# Substitutions in a minibinder against PrgE

The target was the type III secretion system protein PrgE, from Lactobacillales.

Target sequence: MKYQRPTNRASGFKQFNVGTHEAKIIKVDKKKSKSDNNMFKLLVEGRNGEKGNYYLTFGTEFTDESLSFLIASIEDAGTDIPDIDFGYNAETFNFLRGKDVFIEVENRSFNGELKPAVTKFLTLEEFENSVSVDESVNEDW

Starting binder: NLYYFDRREHRRRFEAFLRELIPERRRRYGTTGEEDRRFRRKAMRAFEEVESVQTFYALIQMILADGDDYFDGDDD

Co-folded model of the target and the binder:
Amino acid sequence: MKYQRPTNRASGFKQFNVGTHEAKIIKVDKKKSKSDNNMFKLLVEGRNGEKGNYYLTFGTEFTDESLSFLIASIEDAGTDIPDIDFGYNAETFNFLRGKDVFIEVENRSFNGELKPAVTKFLTLEEFENSVSVDESVNEDW
Amino acid sequence: NLYYFDRREHRRRFEAFLRELIPERRRRYGTTGEEDRRFRRKAMRAFEEVESVQTFYALIQMILADGDDYFDGDDD
Repeated sequence: MKYQRPTNRASGFKQFNVGTHEAKIIKVDKKKSKSDNNMFKLLVEGRNGEKGNYYLTFGTEFTDESLSFLIASIEDAGTDIPDIDFGYNAETFNFLRGKDVFIEVENRSFNGELKPAVTKFLTLEEFENSVSVDESVNEDW
Repeated sequence: NLYYFDRREHRRRFEAFLRELIPERRRRYGTTGEEDRRFRRKAMRAFEEVESVQTFYALIQMILADGDDYFDGDDD
């Protein structure tokens, strides 16, 4: 065998499998959308080193509901929720960093290519229901 | 409701969102009418796969984050 050094190596980023996961918000970046909305880009990491992004956009009619889903997941994953003004501010930015969450990942079509995307933040009940549904062996106990 | 997906209602909301977004994209980027129609078709196709209110919000937020990158496959 003639040795050739592999030149097309995988990056370092492991993707989530489709489904539900425990994860942690390991990084929060401030970003502007192309429509000039303020955003936080959340990097979440799974238990096996998986990485995924979620974009939290402010100043839209959808902001409050999407933020509420995120905060509820943080609470159910074990964080007491402080009495702060949740929004595009330093207190919220610093709060989100380092927090445990429950997520759902779906494949989303993107230019003919399926890519995993973080699409949901789950309550504990939602997460537990997703994990336990596929086994029926012990229903009568 | 925060936790209820209603396909008819959320389609209406998504169409209203695009109706506001597309003129803003045109003003900012000088897109043509054909580019706007193509963008709308891709966005509506992506919406047809949505089955939950959170996925609906995730779609909107990804479109706002980088509308061109969302449909072009480029990633930063």

Every structure and every effect on binding reported here was computed, not measured.

## Binder helices 2 and 3

Step 1. The Q61V variant looked like a far worse binder than the starting design in the prediction. Binder Gln61, in helix 3, had hydrogen-bonded to target Tyr54 and to the backbone of Tyr55 and Thr57. With valine, the binder could not be placed reliably. A short, branched hydrocarbon side chain cannot form those bonds, which probably explained the loss.

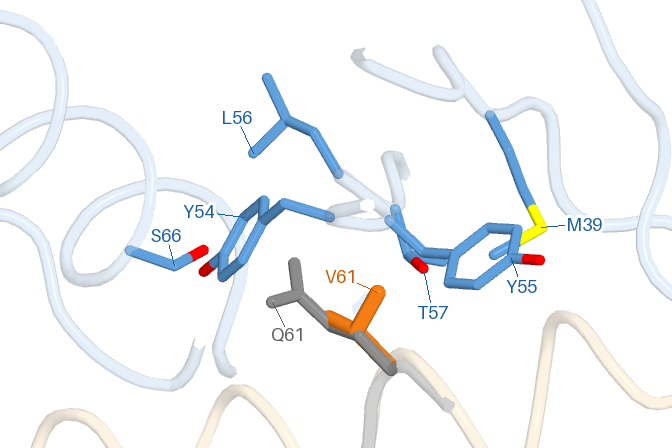
Q61V laid onto the earlier pose, with the old side chain gray, the new one orange, and target residues including Tyr54, Tyr55 and Thr57 blue. Throughout, dashed lines are the polar contacts of just the one model drawn; the text counts only contacts that most of the models share.

Step 2. A65E in the binder: likely a much poorer binder than the current lead, still the starting design. Binder Ala65, a turn further along helix 3, had nestled against target Met39 and Tyr55. The variant gave no dependable model of the complex, perhaps because this spot had neither room for glutamate nor a partner for its charge.

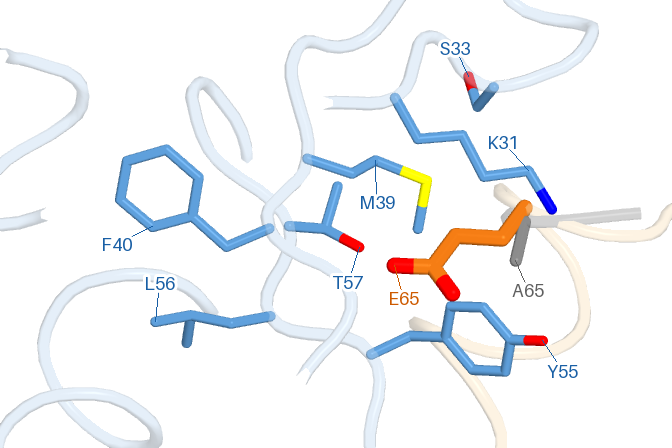
A65E laid onto the earlier pose, near target Ser33, Met39 and Tyr55.

Step 3. For predicted binding to the target, E49H was strongly detrimental relative to the current lead. Binder Glu49, in helix 2, had formed a salt bridge with target Arg108, and with histidine the binder's placement became uncertain. Removing the negative charge opposite that arginine was a plausible cause.

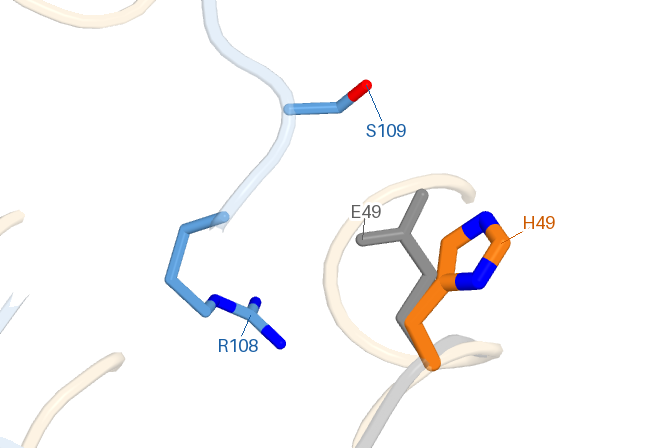
E49H laid onto the earlier pose, beside target Arg108 and Ser109.

Step 4. According to the structural model, Y57L greatly increased binding over the current lead. Binder Tyr57, in helix 3, had lain against Phe62, Glu65, Ser66 and Phe69 on a helical stretch of the target, with a hydrogen bond to Glu65. Leucine gave up that bond and the Ser66 contact but kept the remaining packing. Meanwhile, binder Arg13 and Phe17 came to rest on target Phe62, and Arg13 formed a salt bridge with target Glu65. The smaller hydrophobic side chain may have suited the two phenylalanines while letting more of the binder approach. Y57L was carried forward.

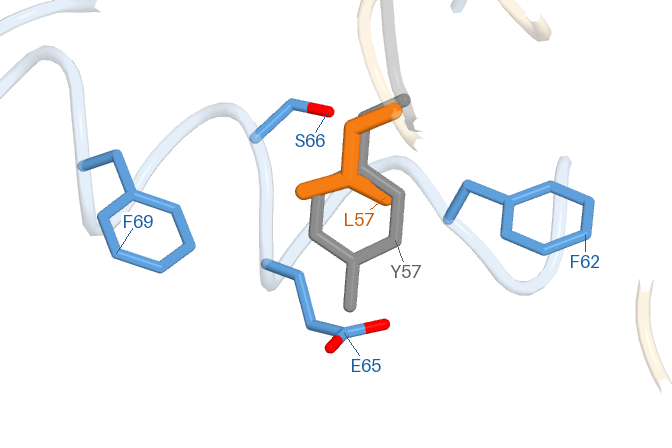
Y57L among target Phe62, Glu65, Ser66 and Phe69.

Step 5. For Q61H, the predicted outcome was a gain of affinity over the current lead. In the Y57L background, binder Gln61 had touched target Tyr55 and hydrogen-bonded to Ser66 and the Thr57 backbone. Histidine preserved these interactions, added a hydrogen bond to target Thr57, and fitted against Tyr54, Leu56, Thr57 and Ser66. Binder Thr55 also regained contact with target Thr119. The flat imidazole ring apparently filled the site more fully while still serving its polar groups. Y57L+Q61H became the current lead.

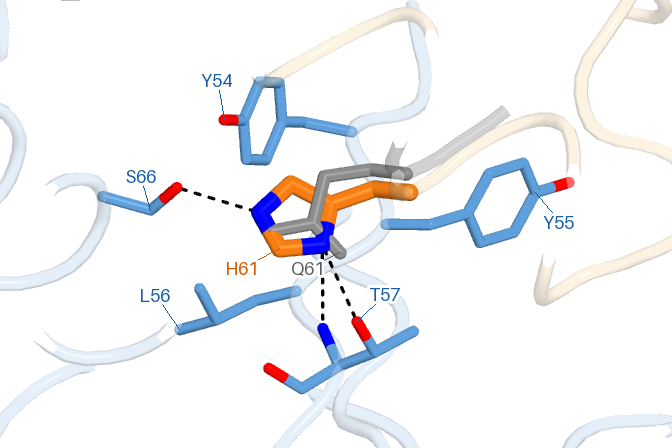
Q61H with target Tyr54, Tyr55, Leu56, Thr57 and Ser66.

Step 6. The H61F variant looked, in the model, like a far worse binder than the current lead. Binder His61 had combined packing with hydrogen bonds to target Thr57 and Ser66, whereas phenylalanine yielded no trustworthy bound arrangement. Its ring is larger and has no nitrogen to donate or accept a hydrogen bond. Taken with the valine result, this suggested that a purely nonpolar side chain did not suit the site.

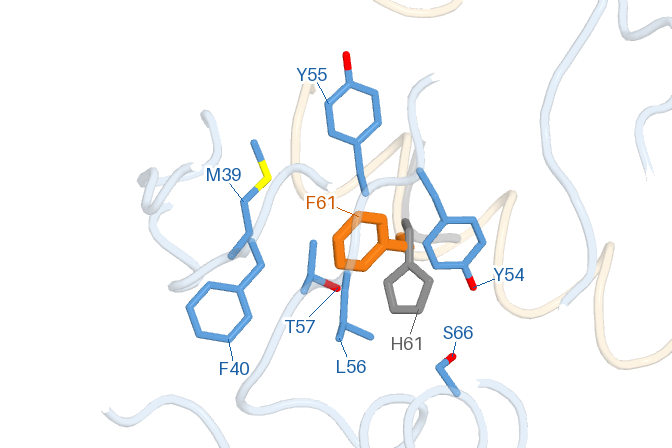
H61F laid onto the earlier pose, among target Tyr54, Tyr55, Thr57 and Ser66.

## The binder's C-terminal loop and helix 1

Step 7. F71Q in the binder: likely on par with the current lead. Binder Phe71, in the C-terminal loop, had made no lasting contact with the target. Glutamine leaned on target Lys34 and binder Phe39 met target Phe110, while binder Thr55 lost its contact with target Thr119. These shifts may have offset one another or mattered little, and the substitution was not kept.

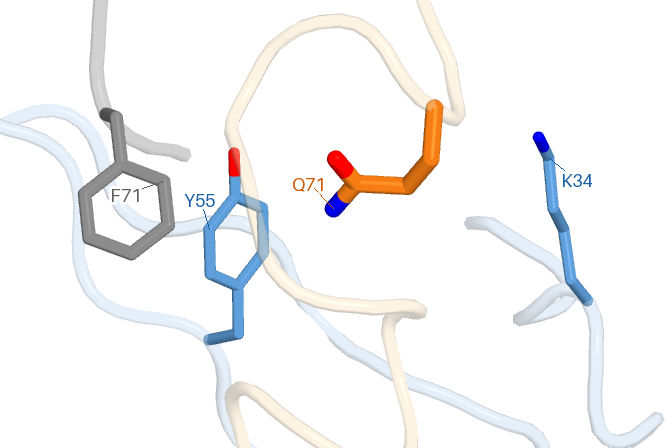
F71Q near target Lys34 and Tyr55, with the old binder laid onto the new pose.

Step 8. For computed binding to the target, D76A was neutral against the current lead. Neither aspartate nor alanine at the binder's C terminus engaged the target consistently, so removing the side-chain charge presumably cost nothing at the interface. The lead was unchanged.

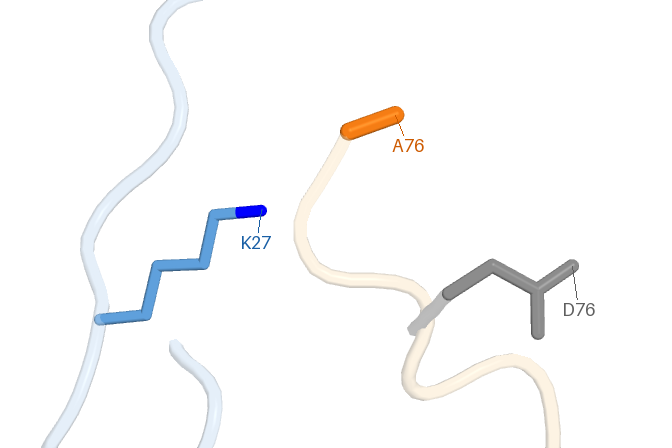
D76A and target Lys27, with the old binder laid onto the new pose.

Step 9. According to the structural model, F71D left binding about where the current lead had it. Like phenylalanine, aspartate at this loop position found no stable partner. Elsewhere, binder Lys42 settled against target Phe110, and binder Asp76 drew near the similarly charged target Asp29. With aromatic, neutral polar and acidic residues faring alike, binder position 71 seemed permissive, and Phe71 stayed.

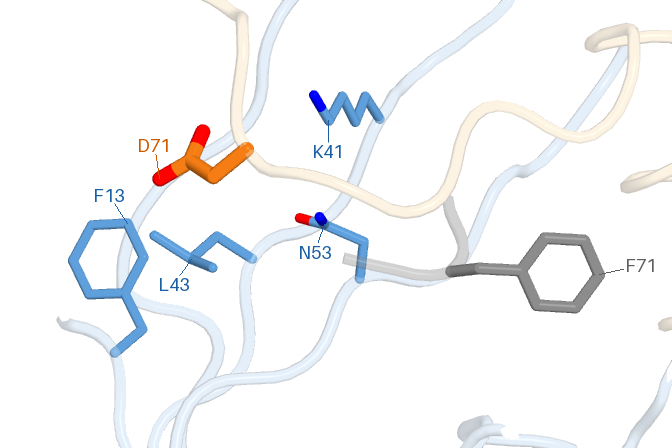
F71D with target Phe13, Lys41, Leu43 and Asn53, the old binder laid onto the new pose.

Step 10. For R13M, the predicted outcome was essentially no change in affinity from the current lead. Binder Arg13, in helix 1, had formed salt bridges with target Glu61 and Glu65 while lying on Phe62. Methionine kept only the Phe62 contact, and binder Leu57 picked up target Ser66. The salt bridges thus appeared dispensable, possibly because charge pairs near water often contribute little net energy. Arg13 remained in the binder.

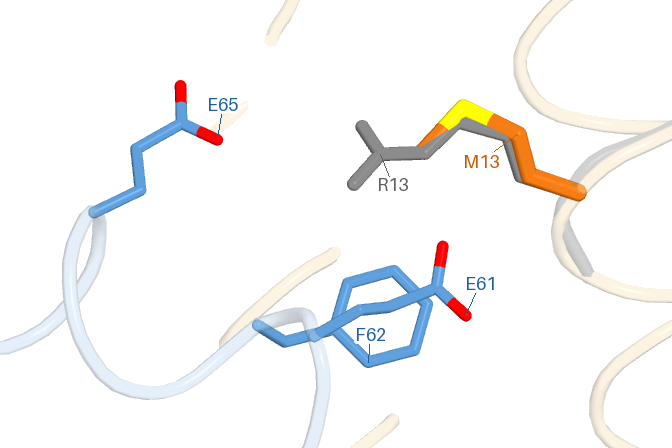
R13M beside target Glu61, Phe62 and Glu65.

Step 11. The G73D variant was predicted to be neither a better nor a worse binder than the current lead. Binder Gly73, in the C-terminal loop, had no persistent target contact, and aspartate only grazed target Phe13. So marginal a touch probably added little, and the substitution was not carried forward.

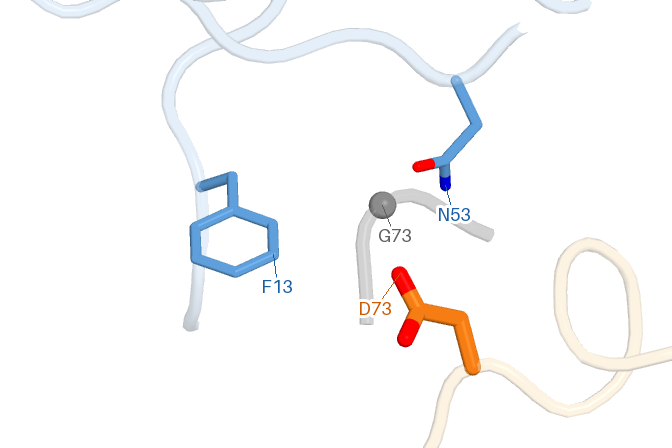
G73D near target Phe13 and Asn53, with the old binder laid onto the new pose.

## Binder helix 3 and the terminal loops

Step 12. D66L in the binder: likely a better binder than the current lead, by the prediction. Binder Asp66, in helix 3, had formed a salt bridge with target Lys34 in the starting design, but in the current lead it only brushed that lysine. Leucine packed against target Tyr55 instead. Nearby, binder Leu64 gained backbone-to-backbone hydrogen bonds with target Lys34 and Ser35 and also rested on Ser35. A hydrophobic side chain against the tyrosine may have seated this end of the helix better along the target loop. Y57L+Q61H+D66L became the current lead.

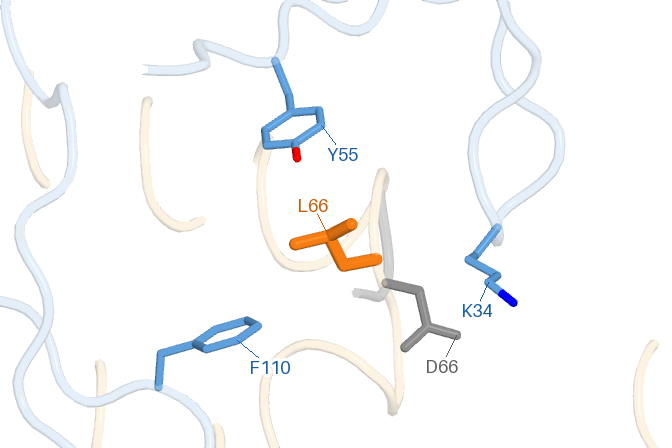
D66L with target Lys34, Tyr55 and Phe110.

Step 13. For modelled binding to the target, L2Y was neutral relative to the current lead. Binder Leu2, in the N-terminal loop, had made only glancing contact with target Phe69, and tyrosine lay against target Glu65 instead. This looked like an exchange of one peripheral contact for another, and it was not retained.

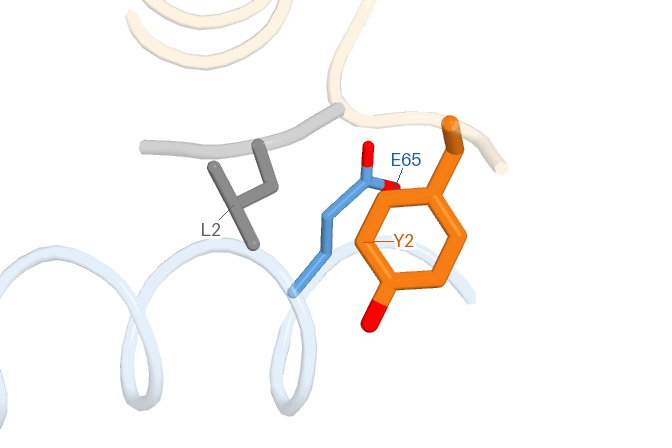
L2Y beside target Glu65, with the old binder laid onto the new pose.

Step 14. According to the structural model, H61E decreased binding compared with the current lead. Glutamate kept the hydrogen bonds to target Thr57 and Ser66, but its packing narrowed to Tyr55 and Leu56. Target Glu61 lost its salt bridge with binder Arg13 and came close to binder Glu20, another negative charge, while binder Leu64 no longer rested on target Ser35. New contacts, from binder Leu66 to target Phe110 and from binder Tyr70 to the backbone of target Ser109, evidently did not compensate. Hydrogen bonding alone seemed insufficient, and enclosing a carboxylate may have carried its own cost. The binder kept His61.

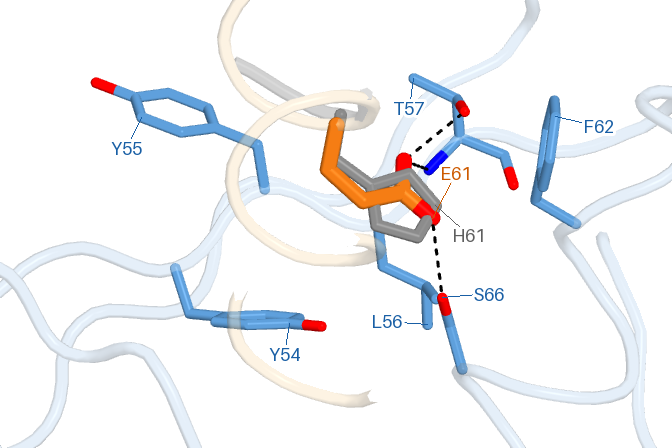
H61E among target Tyr54, Tyr55, Leu56, Thr57 and Ser66.

Step 15. For G67Q, the predicted outcome was an affinity close to that of the current lead. Binder Gly67, just beyond helix 3, had scarcely reached target Lys34. Glutamine lay along that lysine and hydrogen-bonded to target Ser35. These added contacts did not explain the flat result, and the substitution was not kept.

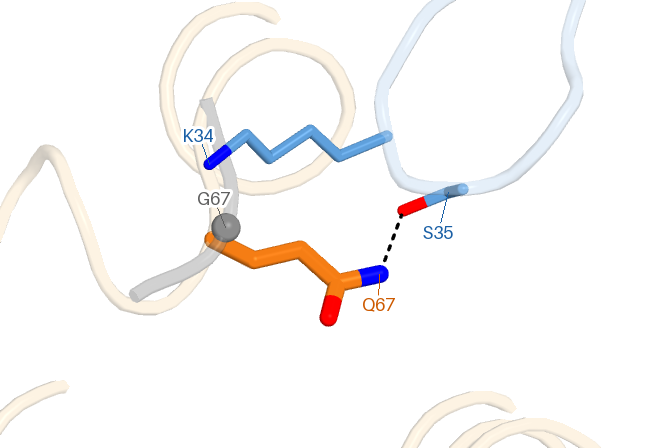
G67Q next to target Lys34 and Ser35.

Step 16. The L57A variant looked like a worse binder than the current lead in the prediction. Binder Leu57 had packed against target Phe62, Glu65 and Phe69, whereas alanine only skimmed Phe62 and Ser66. Also lost were the salt bridge from binder Arg13 to target Glu65 and the packing of binder Phe17 and His61 against target Phe62 and Tyr54, respectively. A methyl group was probably too small to fill this patch and support its neighbours. Alongside the tyrosine comparison, this pointed to a preference for intermediate size, and leucine stayed.

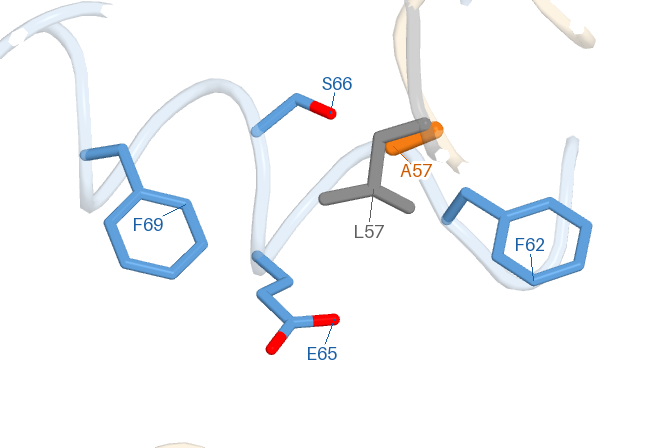
L57A facing target Phe62, Glu65, Ser66 and Phe69.

Step 17. H61D in the binder: expected to bind more poorly than the current lead. Aspartate touched target Tyr55 and Thr57 and kept a hydrogen bond to Thr57. It lacked histidine's bonds to target Ser66 and the Thr57 backbone, as well as the packing with Tyr54, Leu56 and Ser66. The side chain was probably too short to span the site, and it brought the same charge as glutamate. The lead did not change.

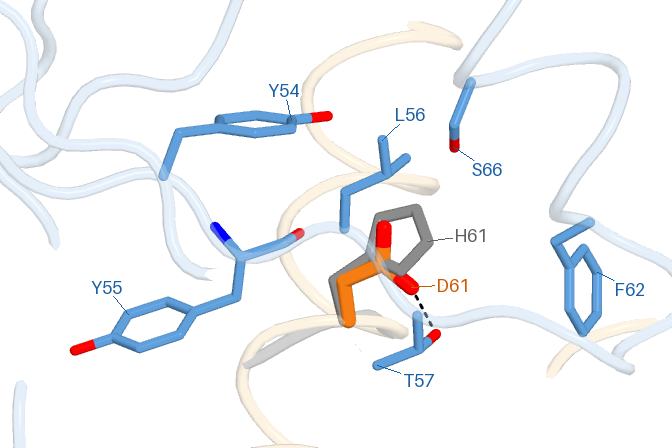
H61D with target Tyr54, Tyr55, Leu56, Thr57 and Ser66.

## The whole interface

The best design overall was Y57L+Q61H+D66L. It ranked far above the starting design in predicted binding, and its interface was modelled with confidence.

Final binder: NLYYFDRREHRRRFEAFLRELIPERRRRYGTTGEEDRRFRRKAMRAFEEVESVQTFLALIHMILALGDDYFDGDDD

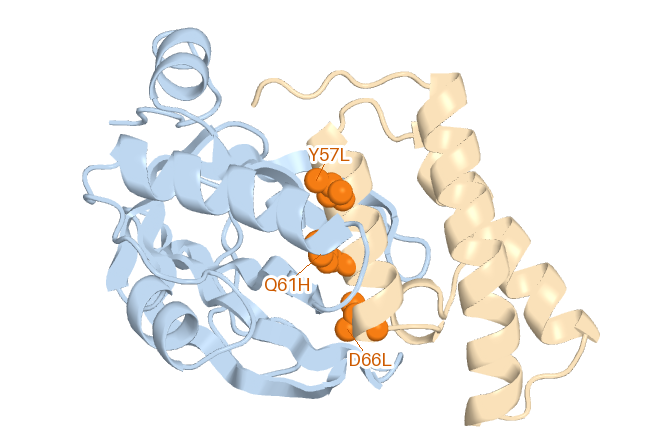
The final complex, with the target pale blue, the binder pale orange, and the side chains of Y57L+Q61H+D66L as orange spheres.

The predictions favored an interface carried by binder helix 3. At position 61 they preferred histidine, which both packed along target Tyr54 to Thr57 and hydrogen-bonded to Thr57 and Ser66. At binder position 57 they preferred the mid-sized, hydrophobic leucine against target Phe62 and Phe69. Further along, they favored a small binder Ala65 against target Met39 and Tyr55, followed by a nonpolar Leu66 on the same tyrosine.

In the final model, binder Tyr3, Phe17, Val53, Gln54, Phe56 and Ile60 also covered target Phe62 or Phe69, although these positions were never varied. Glutamate was favored over histidine at binder position 49, but that comparison was made only in the starting design, and its salt bridge was not among the final contacts.

The substitutions tried at binder positions 2, 13, 67, 71, 73 and 76 made little predicted difference, even when they added contacts. What the predictions disfavored in helix 3 was valine or phenylalanine at 61 and, less severely, an acidic residue there, along with glutamate at 65 and a side chain as bulky as tyrosine or as small as alanine at 57.